Target, a flavodoxin-like domain-containing protein: MKILVAYASKYGATQGIAERIGDVLRRRGLEADVVRCKDVDDATEYDAYVVGSAAYMFRWRKDARKFVRRNQDVLVSHPVWLFSSGPVGTDKLDAKGHDVLAGAEPKEFAEFEAAISPRGMQVFFGAFQLEKLRGVDRMAKWAPAEAMPVGDFRDWAAIEAWAGSIADELGAPAGRA

Starting minibinder: MTEKEKLVKFLLDKAKEFKEKGDEEATAFVLQMLSYLFTKYGEELGEFGDNVVKEVDEAVYND

The two are predicted to dock like this:
């Protein structure tokens, strides 16, 4: 069984999530290709799909939106999982006690649920890592500090558990040694 | 305008400015900051916040 993990990322946090998902699937005995959405040559060569994107202000990145829309025919007829990343900070609940991840769901989740019937959709925490930004000094001249939650907030246990559930649903054996 | 609204408006204007200049790195940086503030304050921003989301869709995510 061959799985495509396609992702769109600007600063690498979402790439790291996609790579970790691919690693878990491979450890479970599945063949997995981890590829940027814009670099996928032929989406029809796979048996199942994981598609993810960074999402800011409730929208996936353009490359991920284009990938799903142009490949709807193959995606709708195969097992698909979607993920999104973006939330940063240490709080799992907002000021009103609501789940931060639920509140960060991109608009594309509803569109793609209707269009390709994914088997699962998940939002993950991301990262705001200044060392990954080119030209950070020019942005620091005007950027308000209270809007810059620097850090890596990715929950690797949650990411790995989710990838394991994908492998379980695809009939992969429990991890070997 | 409240202090939270002034901050969000400032970042909205920066996102539009950098988008118009074709500065994809600065645009993405500002969108991430806005997204964080919406995670933190979104419901408190009410109709003002709804209009900001709409403006981001129209001016920044229009391609």
């Amino acid at each position: 069984m061959k799985i495509l993990v396609a992702y769109a990322s600007k600063y690498g946090a979402t790439q790291g999530i996609a790579e970790r998902i691919g690693d878990v699937l491979r450890r479970r005995g599945l063949e997995a290709d981890v590829v940027r959405c814009k670099d996928v040559d032929d989406a029809t060569e796979y048996d199942a799909y994981v598609v993810g994107s960074a999402a800011y202000m409730f929208r996936w990145r353009k490359d991920a939106r284009k990938f799903v829309r142009r490949n709807q025919d193959v995606l709708v007829s195969h097992p698909v999982w979607l993920f999104s990343s973006g939330p940063v900070g240490t709080d799992k609940l907002d000021a009103k006690g609501h789940d931060v991840l639920a509140g960060a769901e991109p608009k594309e989740f509803a569109e793609f649920e209707a269009a390709i019937s994914p088997r699962g959709m998940q939002v993950f925490f991301g990262a705001f890592q200044l060392e990954k930004l080119r030209g950070v000094d020019r942005m620091a001249k005007w950027a308000p500090a209270e809007a810059m939650p620097v850090g890596d907030f990715r929950d690797w246990a949650a990411i790995e558990a989710w990838a394991g559930s994908i492998a379980d649903e695809l009939g992969a054996p429990a991890g070997r040694a | 305008m409240t202090e939270k609204e002034k901050l969000v408006k400032f970042l909205l204007d920066k996102a539009k400015e950098f988008k118009e200049k074709g500065d994809e790195e600065a645009t993405a940086f500002v969108l991430q900051m806005l997204s964080y503030l919406f995670t933190k304050y979104g419901e408190e921003l009410g109709e003002f916040g709804d209009n900001v989301v709409k403006e981001v869709d129209e001016a920044v995510y229009n391609d």

All structures and binding outcomes here are computational predictions, not measurements.

## Variant 1

Problem: What happens when the binder's first helix receives Leu7→Ala and Leu11→Val?

Solution: Predicted affinity decreases. Both leucines rest against target Pro144, which the shorter side chains apparently cannot reach. The parent, meaning the best design so far, changes only when a variant improves on it.

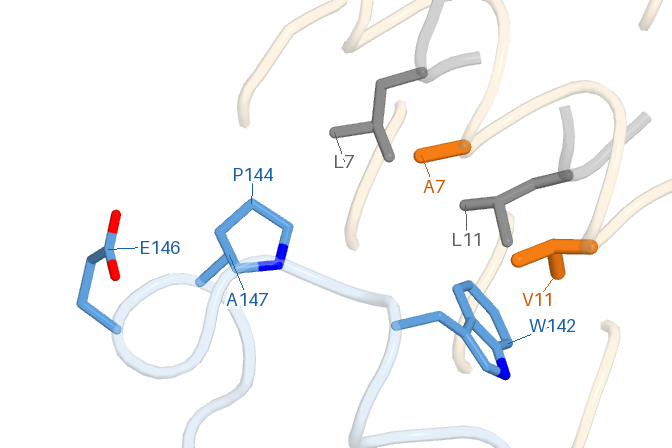
Leu7→Ala and Leu11→Val near target Trp142 and Pro144, with old side chains gray, new ones orange and target residues blue. Dashes in these pictures mark polar contacts in a single prediction; some don't hold up in repeat predictions, and the text doesn't count them.

## Variant 2

Problem: How do Phe29→Val and Gln32→Tyr fare in the binder's second helix?

Solution: They are predicted to be deleterious. Phe29 nestles among target Phe128, Leu133, Met139, Trp142 and Met148, whereas valine reaches only Met139. Tyr32 adds packing but loses glutamine's hydrogen bond to the target's Ala127 backbone.

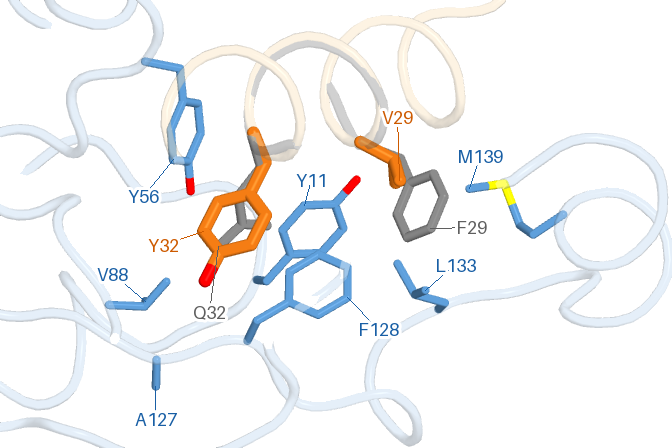
Phe29→Val and Gln32→Tyr with target Ala127, Phe128 and Met139.

## Variant 3

Problem: What do Glu25→Tyr and Leu34→Glu do in that helix?

Solution: Predicted affinity holds steady. Tyr25 trades a salt bridge with target Arg134 for packing against Lys10 and Tyr11, perhaps an even exchange. Glu34 still touches target Met57.

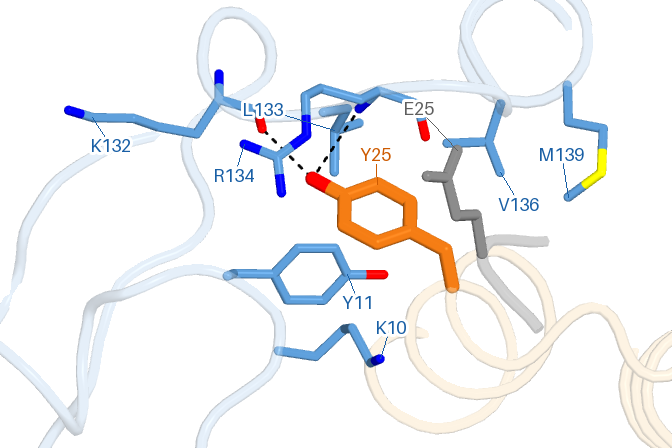
Glu25→Tyr beside target Lys10, Tyr11 and Arg134.

## Variant 4

Problem: Suppose Phe29→Val comes with Gln32→Asp. What follows?

Solution: Predicted affinity decreases. Valine misses target Leu133 and Trp142, probably underfilling the hydrophobic pocket, while Asp32 loses the bond to target Ala127. Either could be responsible.

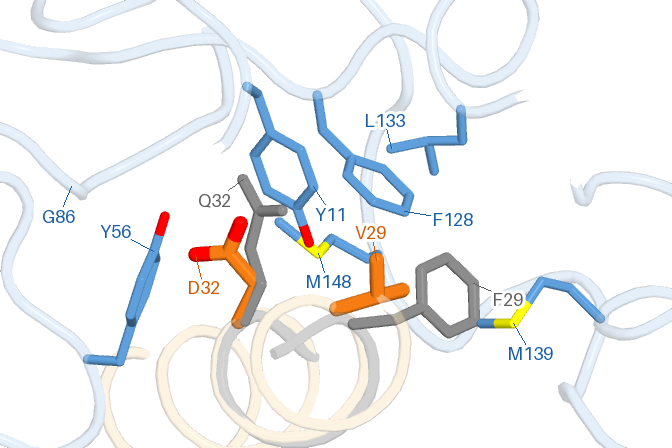
Phe29→Val and Gln32→Asp among target Tyr56, Phe128 and Met139.

## Variant 5

Problem: Do the second-helix replacements Leu31→Val and Tyr36→Phe matter?

Solution: The pair is predicted to be neutral. Val31 meets target Tyr56 and Met57. Phe36 retains tyrosine's contacts with target Val88, Ala147 and Pro149, suggesting that the hydroxyl is dispensable.

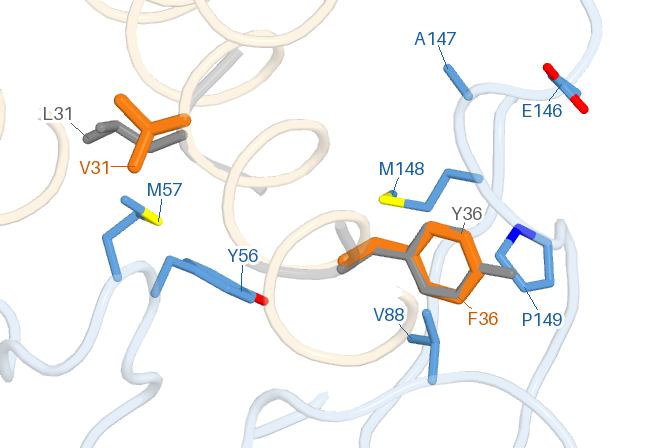
Leu31→Val and Tyr36→Phe with target Tyr56, Met57, Val88 and Pro149.

## Variant 6

Problem: What about Phe10→Gly in the first helix with Gln32→Trp in the second?

Solution: Predicted affinity decreases. Trp32 lies against target aromatics but forfeits the hydrogen bond to Ala127. Glycine removes Phe10's contact with target Trp142 and may also loosen the helix.

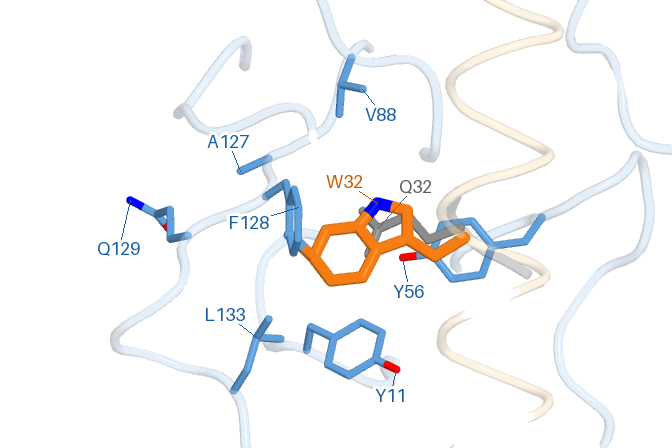
Gln32→Trp near target Tyr11, Tyr56, Ala127 and Phe128.

## Variant 7

Problem: How does the second helix take Phe29→His and Ser35→Ile?

Solution: Predicted affinity decreases sharply. In the parent, Phe29 occupies the hydrophobic pocket and Ser35 hydrogen-bonds to the target's Met57 backbone. Histidine is more polar and isoleucine lacks a hydroxyl, but this complex cannot be modelled reliably, so any explanation is tentative.

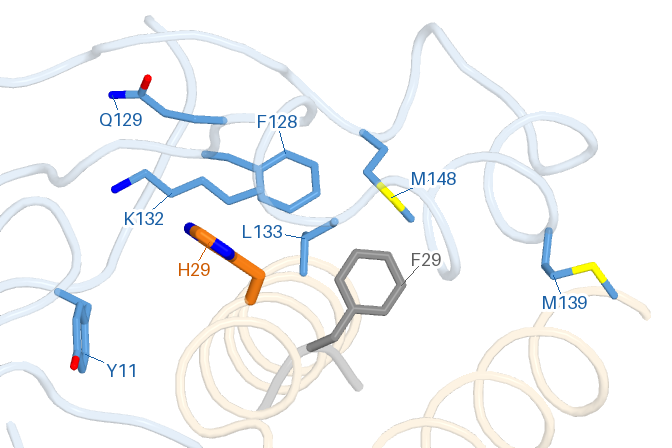
Phe29→His with target Phe128, Leu133 and Met139.

## Variant 8

Problem: And if that helix carries Phe29→Met and Phe38→Tyr?

Solution: Predicted affinity is essentially unchanged. Met29 still reaches target Phe128 and Leu133, so a long hydrophobic chain may substitute for the ring. Tyr38 keeps target Met57 and adds Phe58, possibly offsetting lost contacts.

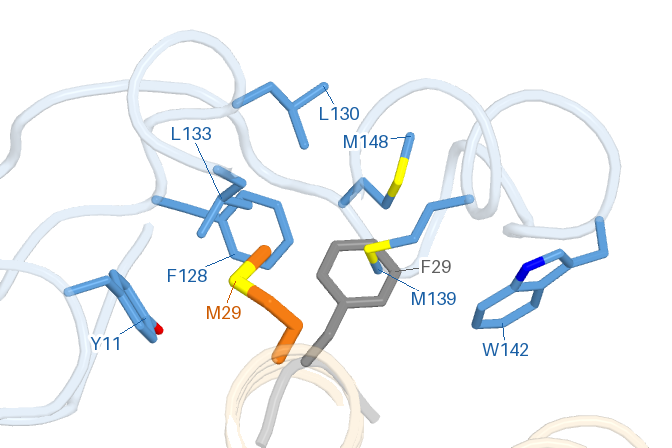
Phe29→Met among target Tyr11, Phe128 and Leu133.

## Variant 9

Problem: What comes of Glu5→Lys in the first helix and Val60→Phe in the third?

Solution: They are predicted to be neutral, plausibly because neither position consistently touches the target, before or after.

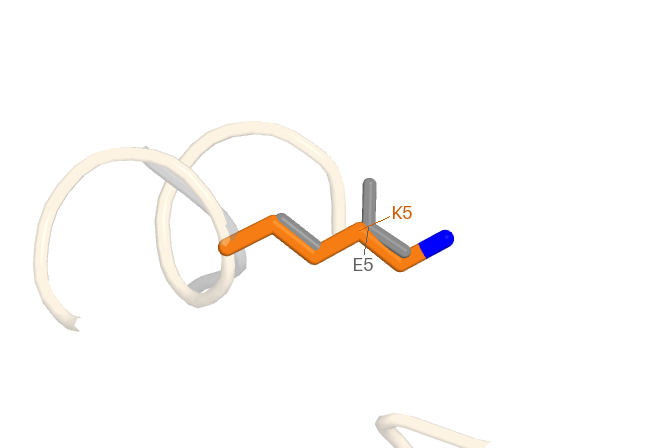
Glu5→Lys, with no target residue near enough to draw.

## Variant 10

Problem: Where do Val52→Trp in the third helix and Asp63→Gln at the binder's end lead?

Solution: To a large decrease in predicted affinity. Gln63 loses the salt bridge to target Lys62. Val52 only grazes target Met57, and tryptophan finds no lasting partner. Several first-helix contacts also vanish, so its bulk may disturb the helical bundle.

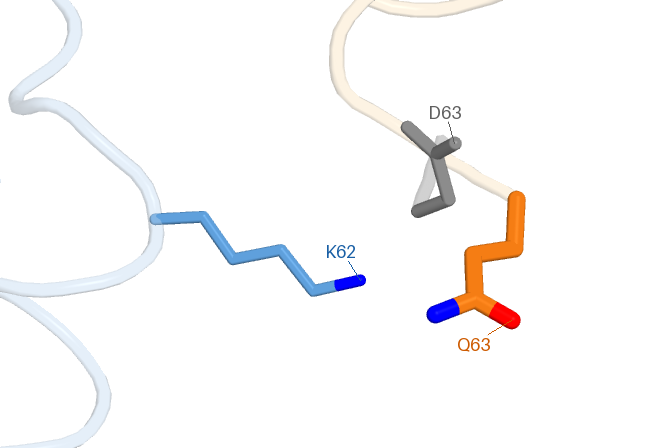
Asp63→Gln beside target Lys62.

## Variant 11

Problem: What is the effect of Ala28→Leu in the second helix with Val53→Ile in the third?

Solution: Predicted affinity increases greatly, and this variant becomes the parent. Ala28 hardly reaches the target, whereas leucine lies against its Lys10 and Tyr56, probably filling spare space. Ile53 keeps valine's contact with target Phe58, and binder Glu24 gains salt bridges to target Lys10 and Arg61. Neither replacement is tested alone.

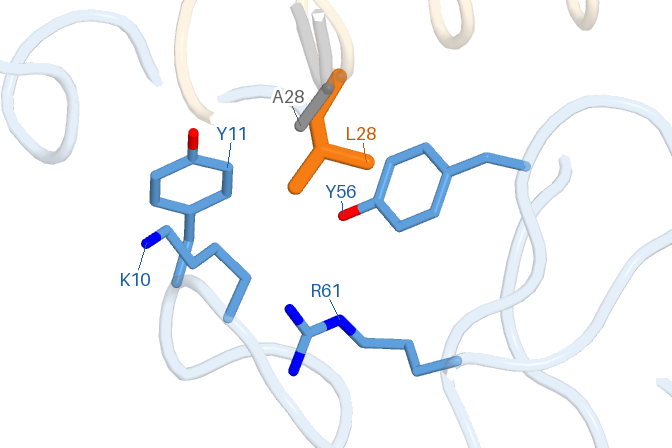
Ala28→Leu with target Lys10, Tyr56 and Arg61.

## Variant 12

Problem: How does this parent respond to Lys14→Glu in the first helix and Phe38→Ser in the second?

Solution: The pair is predicted to be strongly deleterious. Position 14 still touches target Trp142. Phe38 covers target Met57 and Phe58, but small, polar serine retains only Phe58, likely leaving hydrophobic surface exposed.

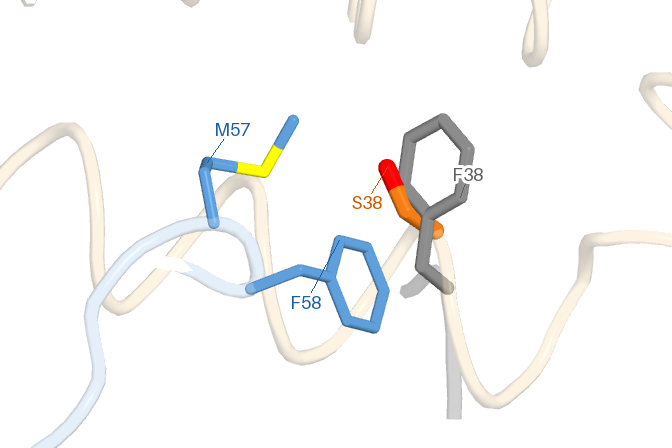
Phe38→Ser beside target Met57 and Phe58.

## Variant 13

Problem: What should we expect from Tyr36→Glu and Lys40→Ile in the second helix?

Solution: Predicted affinity decreases. Glu36 hydrogen-bonds to the target's Val88 backbone but loses the ring's contact with Pro149, and its charge may suit this nonpolar patch poorly. Ile40 meets target Glu146, whereas lysine skims Asp94 and Ala95.

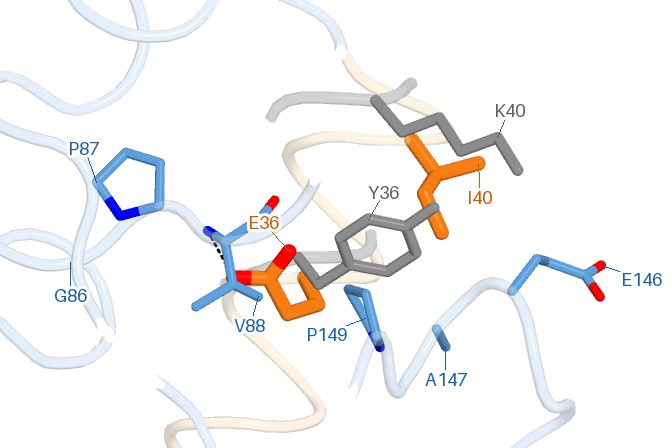
Tyr36→Glu and Lys40→Ile near target Val88, Glu146 and Pro149.

## Variant 14

Problem: How does the first-helix replacement Leu11→Phe fare alongside Lys40→Asp?

Solution: Together they are predicted to be deleterious. Position 11 shifts from target Pro144 to Trp142 and Ala143, and binder Leu7 loses Pro144 too. Asp40 makes no stable contact and might be repelled by target Asp94.

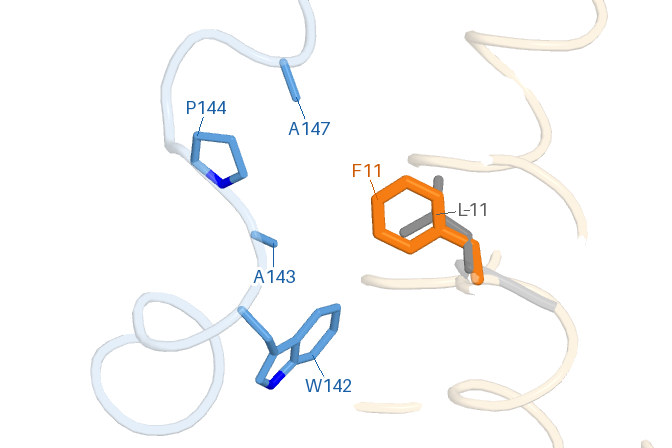
Leu11→Phe with target Trp142, Ala143 and Pro144.

## Variant 15

Problem: What happens with Asp23→Gln in a binder loop and Asp57→Ser in the third helix?

Solution: Predicted affinity decreases. Their respective salt bridges to target Arg138 and Arg59 disappear, although Ser57 hydrogen-bonds to Arg59. Charge pairing seems useful at one or both sites.

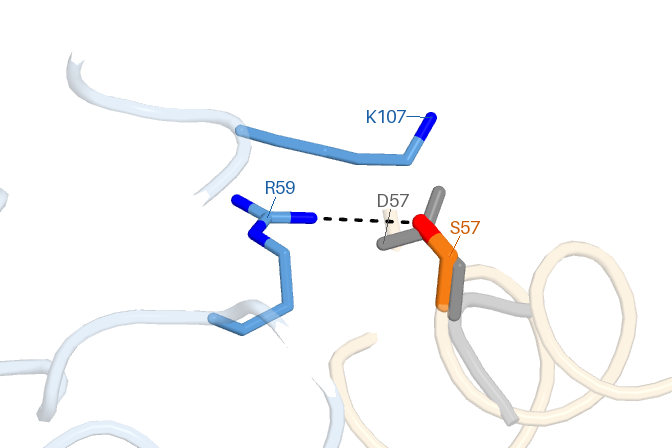
Asp57→Ser near target Arg59 and Lys107.

## Variant 16

Problem: What if Asp23→Ile accompanies the second-helix replacement Leu31→Arg?

Solution: Predicted affinity decreases steeply. Ile23 cannot form the bridge to target Arg138. Leu31 sits against target Tyr56 and Met57, which arginine only brushes, perhaps because its charge is costly to bury.

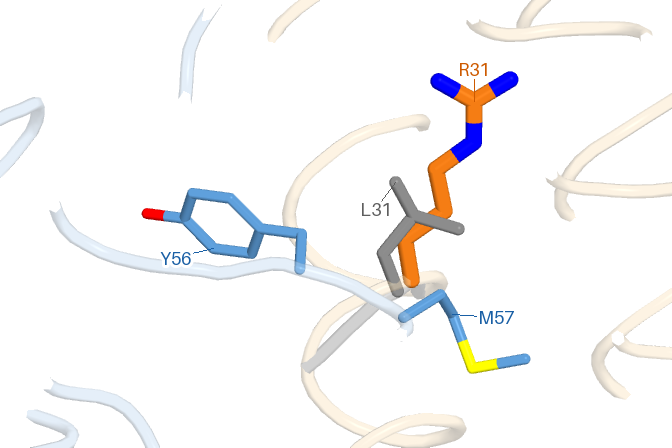
Leu31→Arg beside target Tyr56 and Met57.

## Variant 17

Problem: What do Thr39→Ile and Lys40→Met do in the second helix?

Solution: They are predicted to be beneficial, and this variant becomes the parent. Both old side chains scarcely engage the target. Ile39 now fits against target Phe58, Pro87, Val100 and Ala104, while Met40 lies along target Asp91 and Asp94 and forms a backbone-to-backbone hydrogen bond with Ala95. Fuller packing at either position could explain the gain.

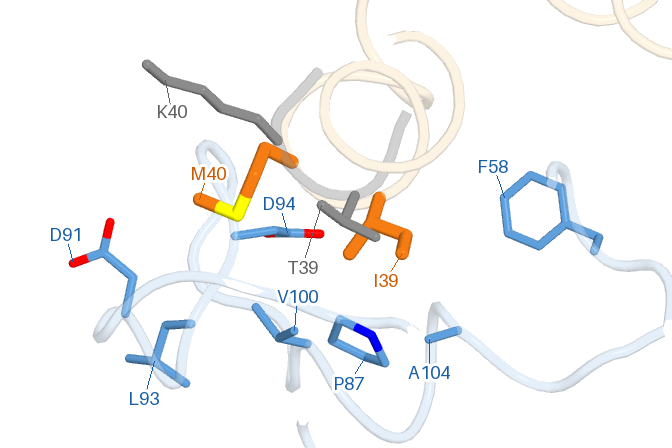
Thr39→Ile and Lys40→Met among target Phe58, Pro87, Asp94 and Val100.

## Variant 18

Problem: How do Phe10→Tyr in the first helix and Ile53→Thr in the third compare with this parent?

Solution: Predicted affinity stays level, so the parent is retained. Tyr10 exchanges packing against target Trp142 for a hydrogen bond to its backbone and contact with Pro144. That may balance Thr53's loss of target Phe58.

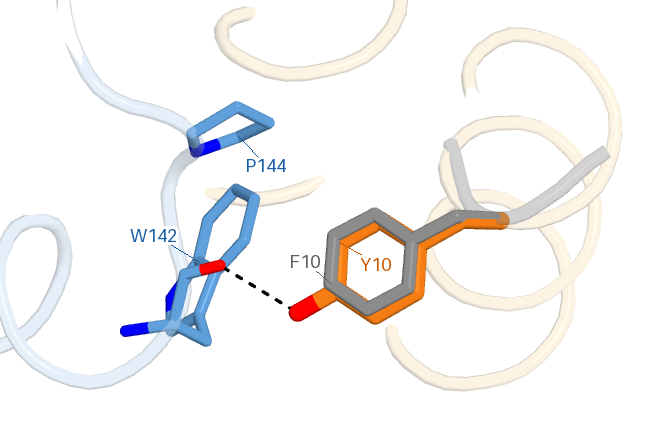
Phe10→Tyr with target Trp142 and Pro144.

## What the predictions favor

The best design carries Ala28→Leu, Thr39→Ile, Lys40→Met and Val53→Ile, with predicted affinity far above the start: MTEKEKLVKFLLDKAKEFKEKGDEEATLFVLQMLSYLFIMYGEELGEFGDNVIKEVDEAVYND

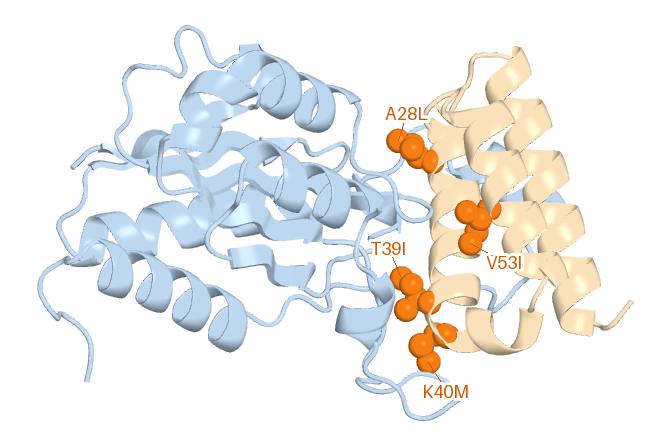
The final complex, with the target pale blue, the binder pale orange and side chains that differ from the start as orange spheres.

Because replacements come in pairs, preferences at single positions are inferences. The predictions favor a largely hydrophobic face on the binder's second helix. That means a large nonpolar residue at 29 for the pocket around target Phe128, aliphatic residues at 28 and 31 beside target Tyr56, and aromatic rings at 36 and 38. Isoleucine at 39 and methionine at 40 extend this face, while Ser35 bonds to the target backbone.

Around this core, the predictions favor binder Leu7 against target Pro144, an aromatic at 10 near target Trp142, and acidic residues at 23, 24, 57 and 63 facing the target's arginines and lysines. They disfavor variants that shrink the hydrophobic anchors, replace binder Gln32, put charge at 31 or 36, place tryptophan at 52, or remove the salt-bridging aspartates.